# Reshaping a minibinder against the SEA domain of transmembrane protease serine 11E

Our target is the SEA domain of mouse transmembrane protease serine 11E: RTYNYYSTLSFTSDKLYSEFGREASKNFTEMSQRIETMVKHAFHKSPLRGQLVKAHIIKFSKEDDGVLAHMLLIFRIRSTEDPETVHKIIEYVLHEKLKYATGPPNVDPESVKIKKINK

We start from this 78-residue minibinder: MTLAERARELAESLKEEYDHVHILVESPNRVILILLKGDDIMLFFISSAESFEELLDILEIAREVEAEEAEESGEAEQ

In silico complex, binder last:
């Protein structure tokens, strides 16, 4: 059984919005892959290891002091698991594991938000 | 119908919803769709019928999230 989650997190990036059109797709792809990899690694090291089916960047939004990444996260949740408990674990992993990520992007761990999608 | 032709049809329909819709044909098997709305940037790679269908699913998810955010902020009164 799969559950879809929508998550946002803020990071700083001069490159994503400072490039001119010809490299826009390259910058988008590079940042998306970095964030997706960071999230996949965080869940690989968590009690939900092997349950993250998909991590995908939906869009980026420019903010006054950074960039907001909007993510679709799809998890496989077993019938014996309490969905509310799993939701809290997902939130914990995103909030606590990302604060120790090194290198770009510099994610603000306090910015992490997550919401279950009814699909 | 070619992948680029399908992407152009989709792009045309999205212009009523997005401020800018751009299509980049990098090769016969690689089409890029870029959507701009306010300060938001979305980008999709379309390389197959499967990636095209996935794009449609993601657009629907984005619409649902946007609607929920508007409801939470109280901007949508009607």
């Amino acid at each position: 059984r799969t559950y879809n989650y929508y998550s946002t997190l803020s990071f700083t990036s001069d490159k994503l919005y400072s490039e001119f059109g010809r490299e826009a797709s390259k910058n988008f792809t590079e940042m998306s892959q970095r964030i997706e990899t960071m999230v996949k690694h965080a869940f690989h090291k968590s009690p939900l290891r092997g349950q993250l089916v998909k991590a995908h960047i939906i869009k980026f939004s420019k903010e006054d002091d950074g960039v907001l990444a909007h993510m679709l996260l799809i998890f496989r949740i077993r019938s014996t698991e309490d969905p509310e408990t799993v939701h809290k674990i997902i939130e914990y992993v995103l909030h606590e594991k990302l604060k120790y990520a090194t290198g770009p992007p510099n994610v603000d761990p306090e910015s992490v938000k997550i919401k279950k999608i009814n699909k | 119908m070619t992948l680029a032709e399908r992407a152009r049809e989709l792009a045309e329909s999205l212009k009523e919803e997005y401020d800018h819709v751009h299509i980049l044909v990098e090769s016969p098997n690689r089409v890029i769709l870029i959507l701009l709305k306010g300060d938001d940037i979305m980008l999709f790679f379309i390389s197959s019928a499967e990636s095209f269908e996935e794009l449609l699913d993601i657009l629907e998810i984005a619409r649902e999230v946007e609607a929920e955010e508007a409801e939470e902020s109280g901007e949508a009164e009607q």

The binder's third strand pairs with the target strand around Phe60 and reaches toward the target's Ser25 and Phe28. Its second helix lies across the target's sheet, over His56, Ile58 and Leu72. All structures here are modeled, so every effect on binding is a prediction.

We compare each variant with the parent, the best design so far.

## E54W

Binder Glu54, on the second helix, forms a salt bridge with target Lys54. Relative to the start, tryptophan makes this a far better predicted binder, and we keep it. The ring rests against target Lys54, His56 and Leu72, probably burying enough surface to outweigh the lost charge pair.

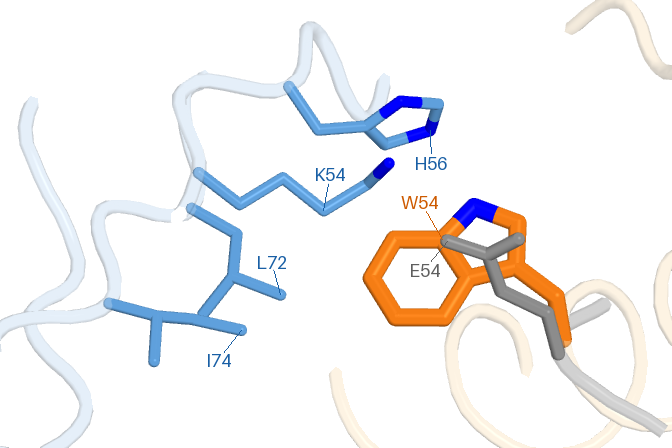
E54W, with the old side chain gray, the new one orange, and target Lys54, His56, Leu72 and Ile74 blue. Each close-up shows one of several predicted models, with close polar atoms joined by dashes; the text follows the consensus of the predictions, so the two can differ.

## W54S

Now serine replaces the binder tryptophan covering those three residues. The computed result is far weaker binding, so the parent stays. Serine only grazes target Lys54 and seems too small to cover the patch.

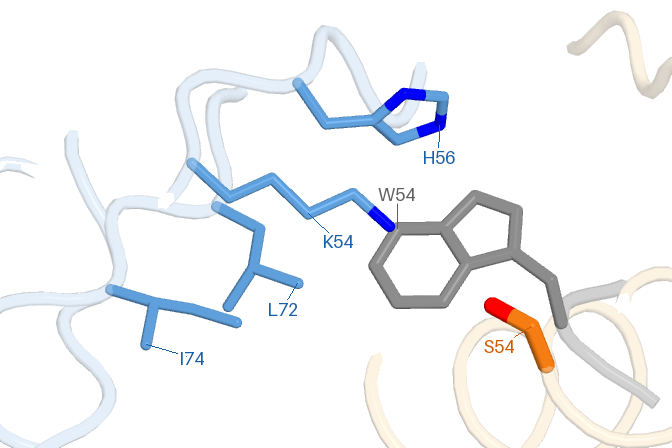
W54S beside target Lys54, His56, Leu72 and Ile74.

## L24Y/E66Q

Binder Leu24, on the first strand, brushes target Gly21, while the helix's Glu66 pairs with target Lys59. Checked in silico, the variant looks like a wash, and we leave it. Tyr24 meets target Gly21 and Arg22, hydrogen-bonding to the latter's backbone, while Gln66 has no lasting contact. Gain and loss may cancel.

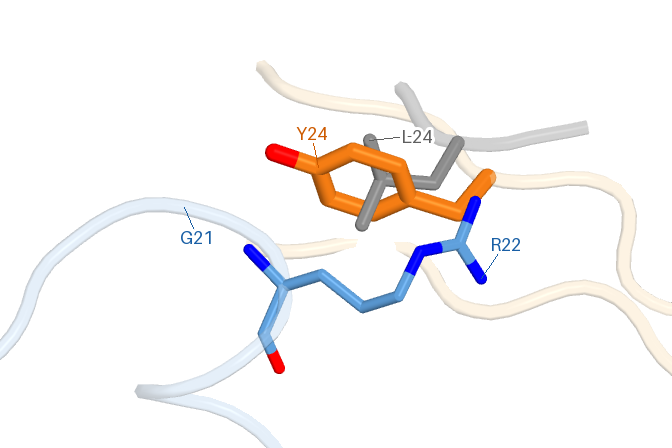
L24Y beside target Gly21 and Arg22.

## D39E/E69L

Binder Asp39, in a loop, makes backbone hydrogen bonds to target Tyr17 and Lys62; helical Glu69 grazes target Tyr6. Against the parent, these swaps make a poorer predicted binder. Both positions keep their contacts, which leaves the decline unexplained locally, though the helix loses some packing elsewhere.

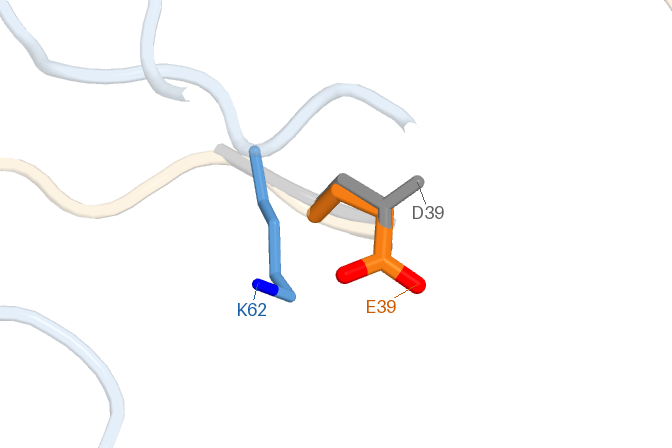
D39E beside target Lys62.

## W54N

We return to binder Trp54, over target Lys54, His56 and Leu72, with asparagine. Binding computes as far weaker. Asn54 finds no stable partner, suggesting that a short amide cannot stand in for the ring.

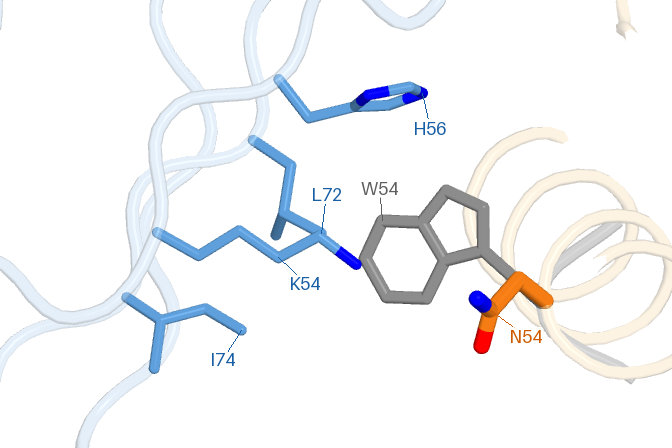
W54N beside target Lys54, His56, Leu72 and Ile74.

## D40H/W54L

Binder Asp40, on the third strand, forms a salt bridge with target Lys59 and a hydrogen bond with target Ser61. Here it changes along with Trp54. In silico, this looks like a major downgrade. The model cannot place the binder reliably, so we have no contacts to read, and we cannot divide the blame.

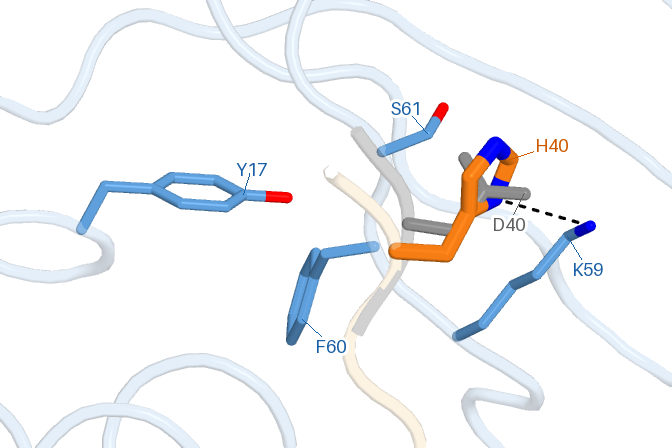
D40H beside target Tyr17, Lys59, Phe60 and Ser61.

## L43E/I58T

Binder Leu43, on the third strand, touches target Ser25 and Phe28; binder Ile58 lies against the target's His56 and Ile58. Relative to the parent, the pair makes a far poorer predicted binder. No dependable arrangement emerges. Making two hydrophobic contacts polar may be costly, though neither swap is isolated.

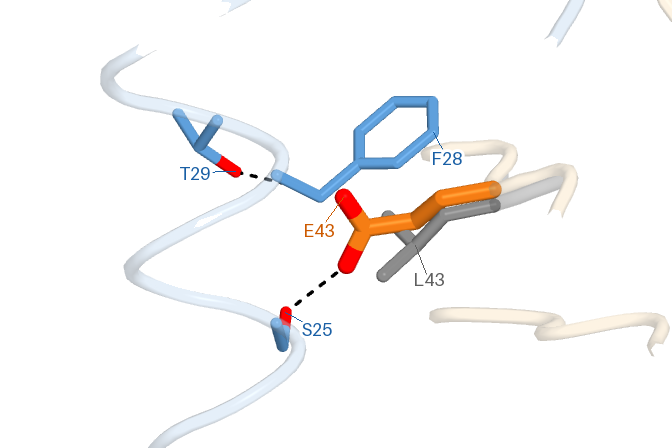
L43E beside target Ser25, Phe28 and Thr29.

## W54D

Next, aspartate takes binder Trp54's place beside target Lys54, His56 and Leu72. The calculation gives far weaker binding. Despite the nearby lysine, Asp54 holds no steady contact, so opposite charge apparently cannot replace coverage.

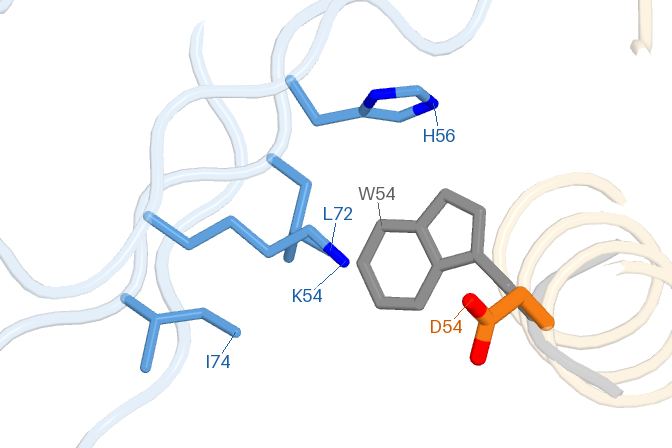
W54D beside target Lys54, His56, Leu72 and Ile74.

## I41Y

Binder Ile41, on the third strand, sits among target Tyr17, Phe28 and Phe60, pairing backbones with Phe60. Checked computationally, tyrosine looks like a large downgrade. It keeps the pairing, touches target Leu16, Tyr17, Ala24 and Phe28, and hydrogen-bonds to the backbone of Ala24 and Ser25. Those contacts don't explain the drop; perhaps burying the hydroxyl costs more than its bonds repay.

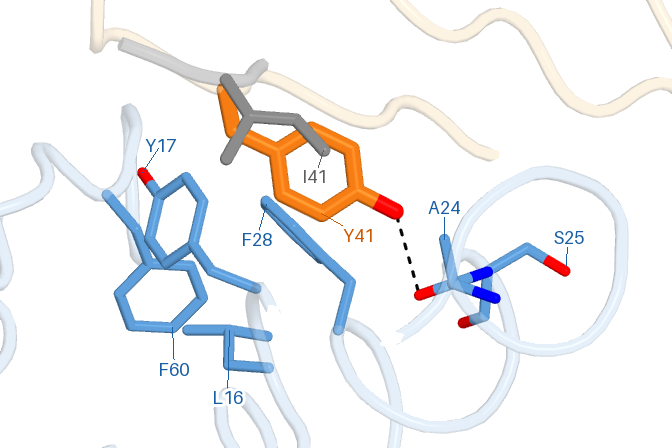
I41Y among target Leu16, Tyr17, Ala24, Ser25, Phe28 and Phe60.

## D40W

This time binder Asp40, the partner of target Lys59 and Ser61, changes alone. Tryptophan makes a far poorer predicted binder than the parent. The complex has no reliable geometry, plausibly because a bulky ring cannot reproduce those polar links.

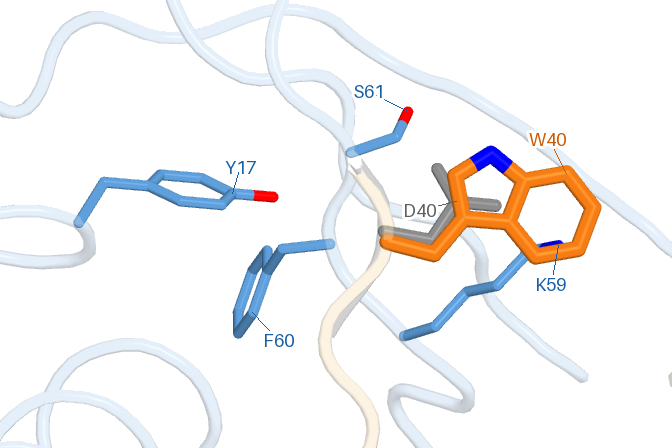
D40W beside target Tyr17, Lys59, Phe60 and Ser61.

## I32S/D40Q

Binder Ile32, on the second strand, just reaches target Ser25; it changes together with Asp40, which holds target Lys59 and Ser61. Computed binding is far weaker. Ser32 loses touch, while Gln40 contacts both partners and hydrogen-bonds to Lys59. The missing charge may matter, but so may the missing isoleucine.

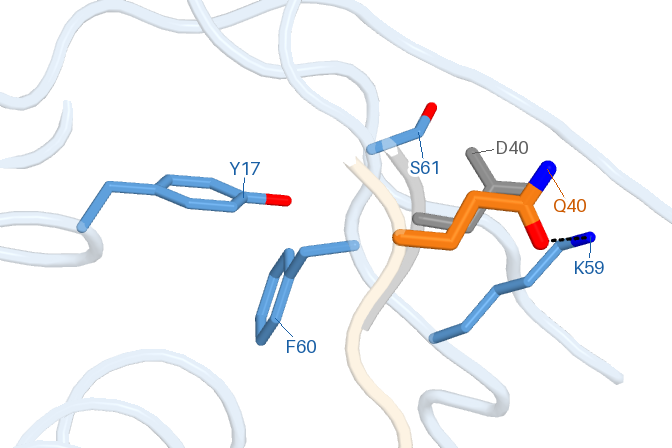
D40Q beside target Tyr17, Lys59, Phe60 and Ser61.

## I34Q

Binder Ile34, also on the second strand, skims target Gly21. In silico, glutamine looks like an upgrade, and this becomes the parent. Gln34 hydrogen-bonds to the backbone of target Ser18 and Glu19 and leans on Phe20, as binder Leu24 and Ile32 now do. Its amide probably secures this loop in a way isoleucine cannot, although contacts with target Tyr17 disappear.

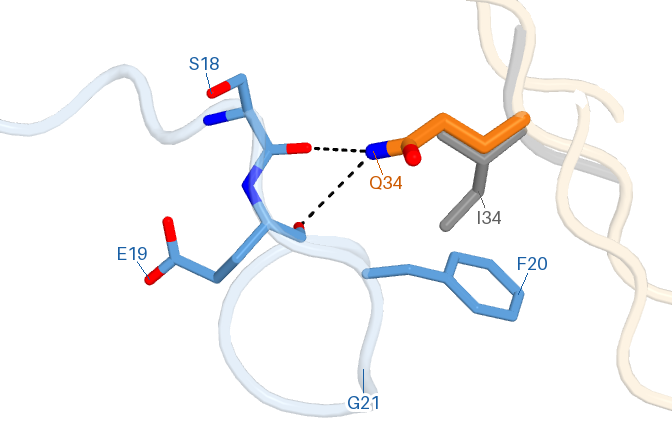
I34Q beside target Ser18, Glu19, Phe20 and Gly21.

## H22G/W54E

Binder His22, on the first strand, touches target Phe20, and Trp54 covers its usual patch. Relative to the new parent, these swaps make a far poorer predicted binder. Gly22 hardly reaches Phe20, and Glu54 offers only the original salt bridge. Lost ring packing at either position could contribute.

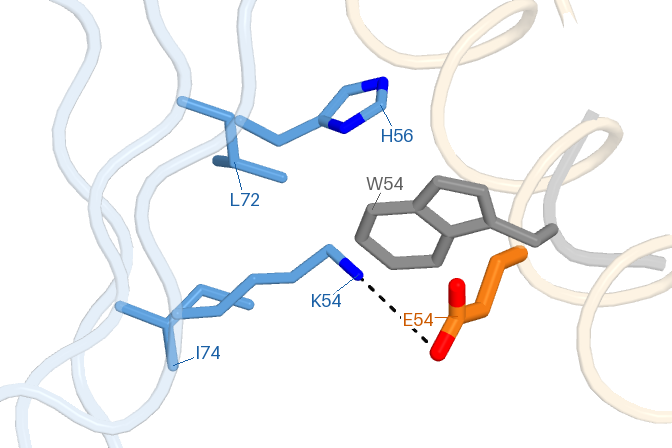
W54E beside target Lys54, His56, Leu72 and Ile74.

## D40I

Isoleucine now replaces binder Asp40 opposite target Lys59 and Ser61. We compute far weaker binding. Ile40 still lies against Lys59, but the salt bridge and hydrogen bond are gone, suggesting that packing alone is insufficient here.

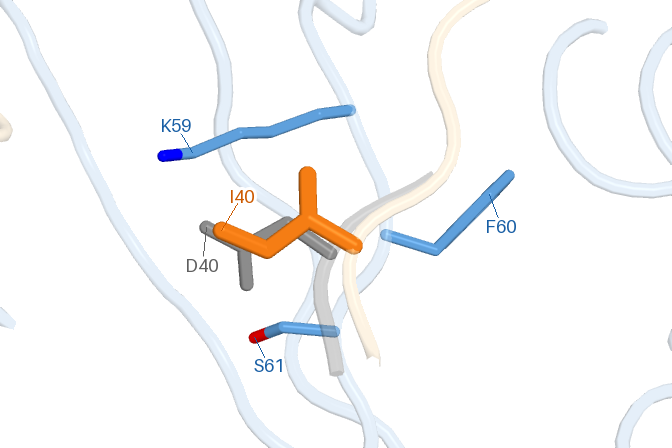
D40I beside target Lys59, Phe60 and Ser61.

## I41G

In this parent, binder Ile41 touches target Leu16, Ser18 and Phe28. Checked in silico, glycine looks like a steep downgrade. Only the backbone bond to target Phe60 survives at this position. Glycine probably leaves a hollow and may loosen the strand.

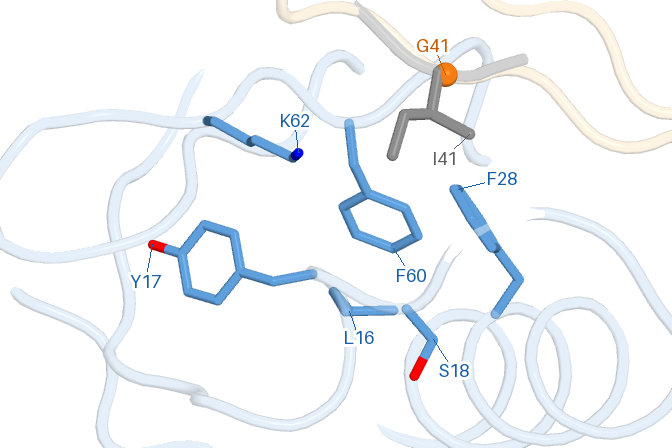
I41G among target Leu16, Tyr17, Ser18, Phe28, Phe60 and Lys62.

## I41F/L43N

Binder Ile41 and Leu43 both touch target Phe28, and Leu43 also meets target Ser25. Together the swaps make a slightly better predicted binder than the parent, and we carry both forward. Phe41 nestles against target Phe20 and Phe28, keeping its backbone pairing; Asn43 retains leucine's partners and adds a hydrogen bond to Ser25. Aromatic packing, the new bond or both could explain the small gain.

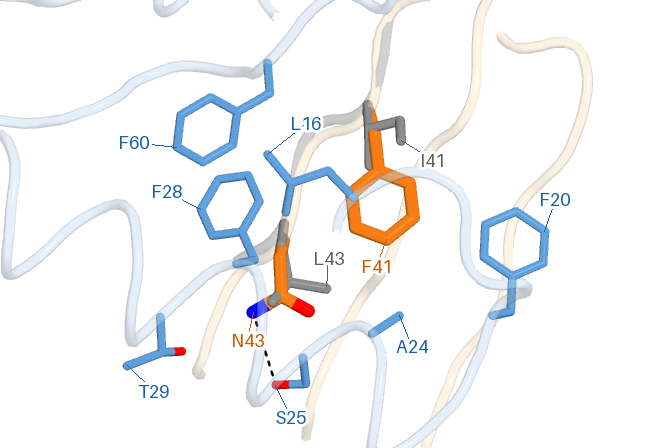
I41F/L43N among target Leu16, Phe20, Ser25, Phe28 and Phe60.

## N43F

Binder Asn43, against target Ser25 and Phe28, now becomes phenylalanine. The computed outcome is far weaker binding, so asparagine stays. Phe43 touches target Ala24, Ser25 and Phe28 without the hydrogen bond. Leucine also lacks that bond, so crowding seems the likelier cause, especially as the binder's first strand loses contacts.

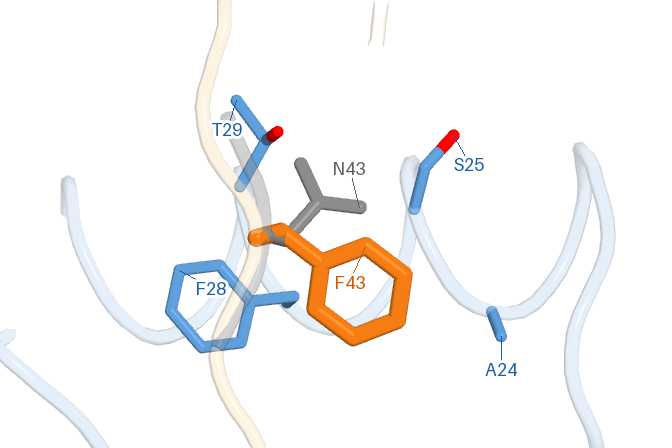
N43F beside target Ala24, Ser25, Phe28 and Thr29.

## E26M

Binder Glu26, on the first strand, lies along target Arg22 and forms a salt bridge with it. In silico, methionine looks like a wash, and the parent stands. Met26 keeps the packing, suggesting that this charge pair adds little.

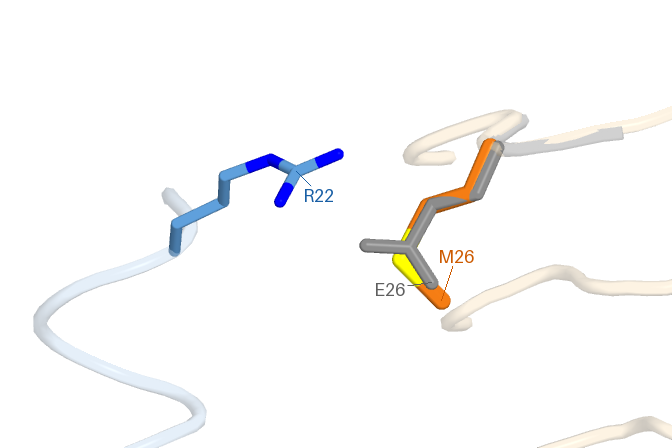
E26M beside target Arg22.

## What this target wants

The best design carries I34Q/I41F/L43N/E54W and is predicted to bind far better than the start, with a confidently modeled interface: MTLAERARELAESLKEEYDHVHILVESPNRVILQLLKGDDFMNFFISSAESFEWLLDILEIAREVEAEEAEESGEAEQ

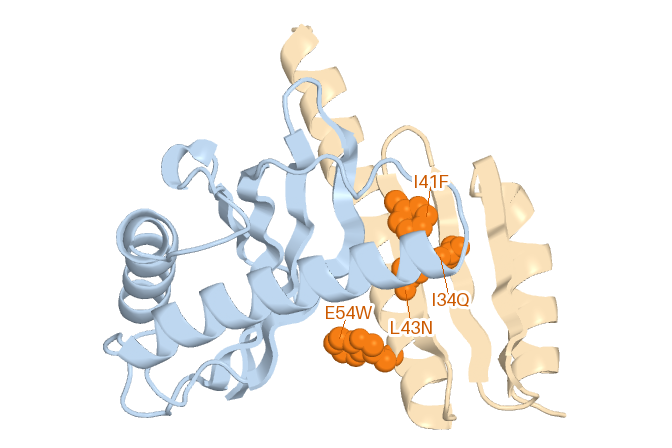
The final complex, with the target pale blue, the binder pale orange, and side chains that differ from the start as orange spheres.

So what do we take away? The predictions favor tryptophan at binder position 54, covering target Lys54, His56 and Leu72. Along the binder's pairing strand, they favor aspartate at 40 for target Lys59 and Ser61, a substantial nonpolar side chain at 41 (phenylalanine or isoleucine) against target Phe28, and a medium-sized one at 43 (asparagine or leucine) beside target Ser25. At binder position 34 they prefer glutamine, which bonds to the target loop's backbone, at Gly21 in the final model.

They argue against small polar or acidic residues at binder position 54, losing the carboxylate at 40, glycine or tyrosine at 41, and phenylalanine at 43. And they suggest judging each salt bridge in its setting: the binder's Asp40 appears hard to replace, while its Glu26 appears dispensable.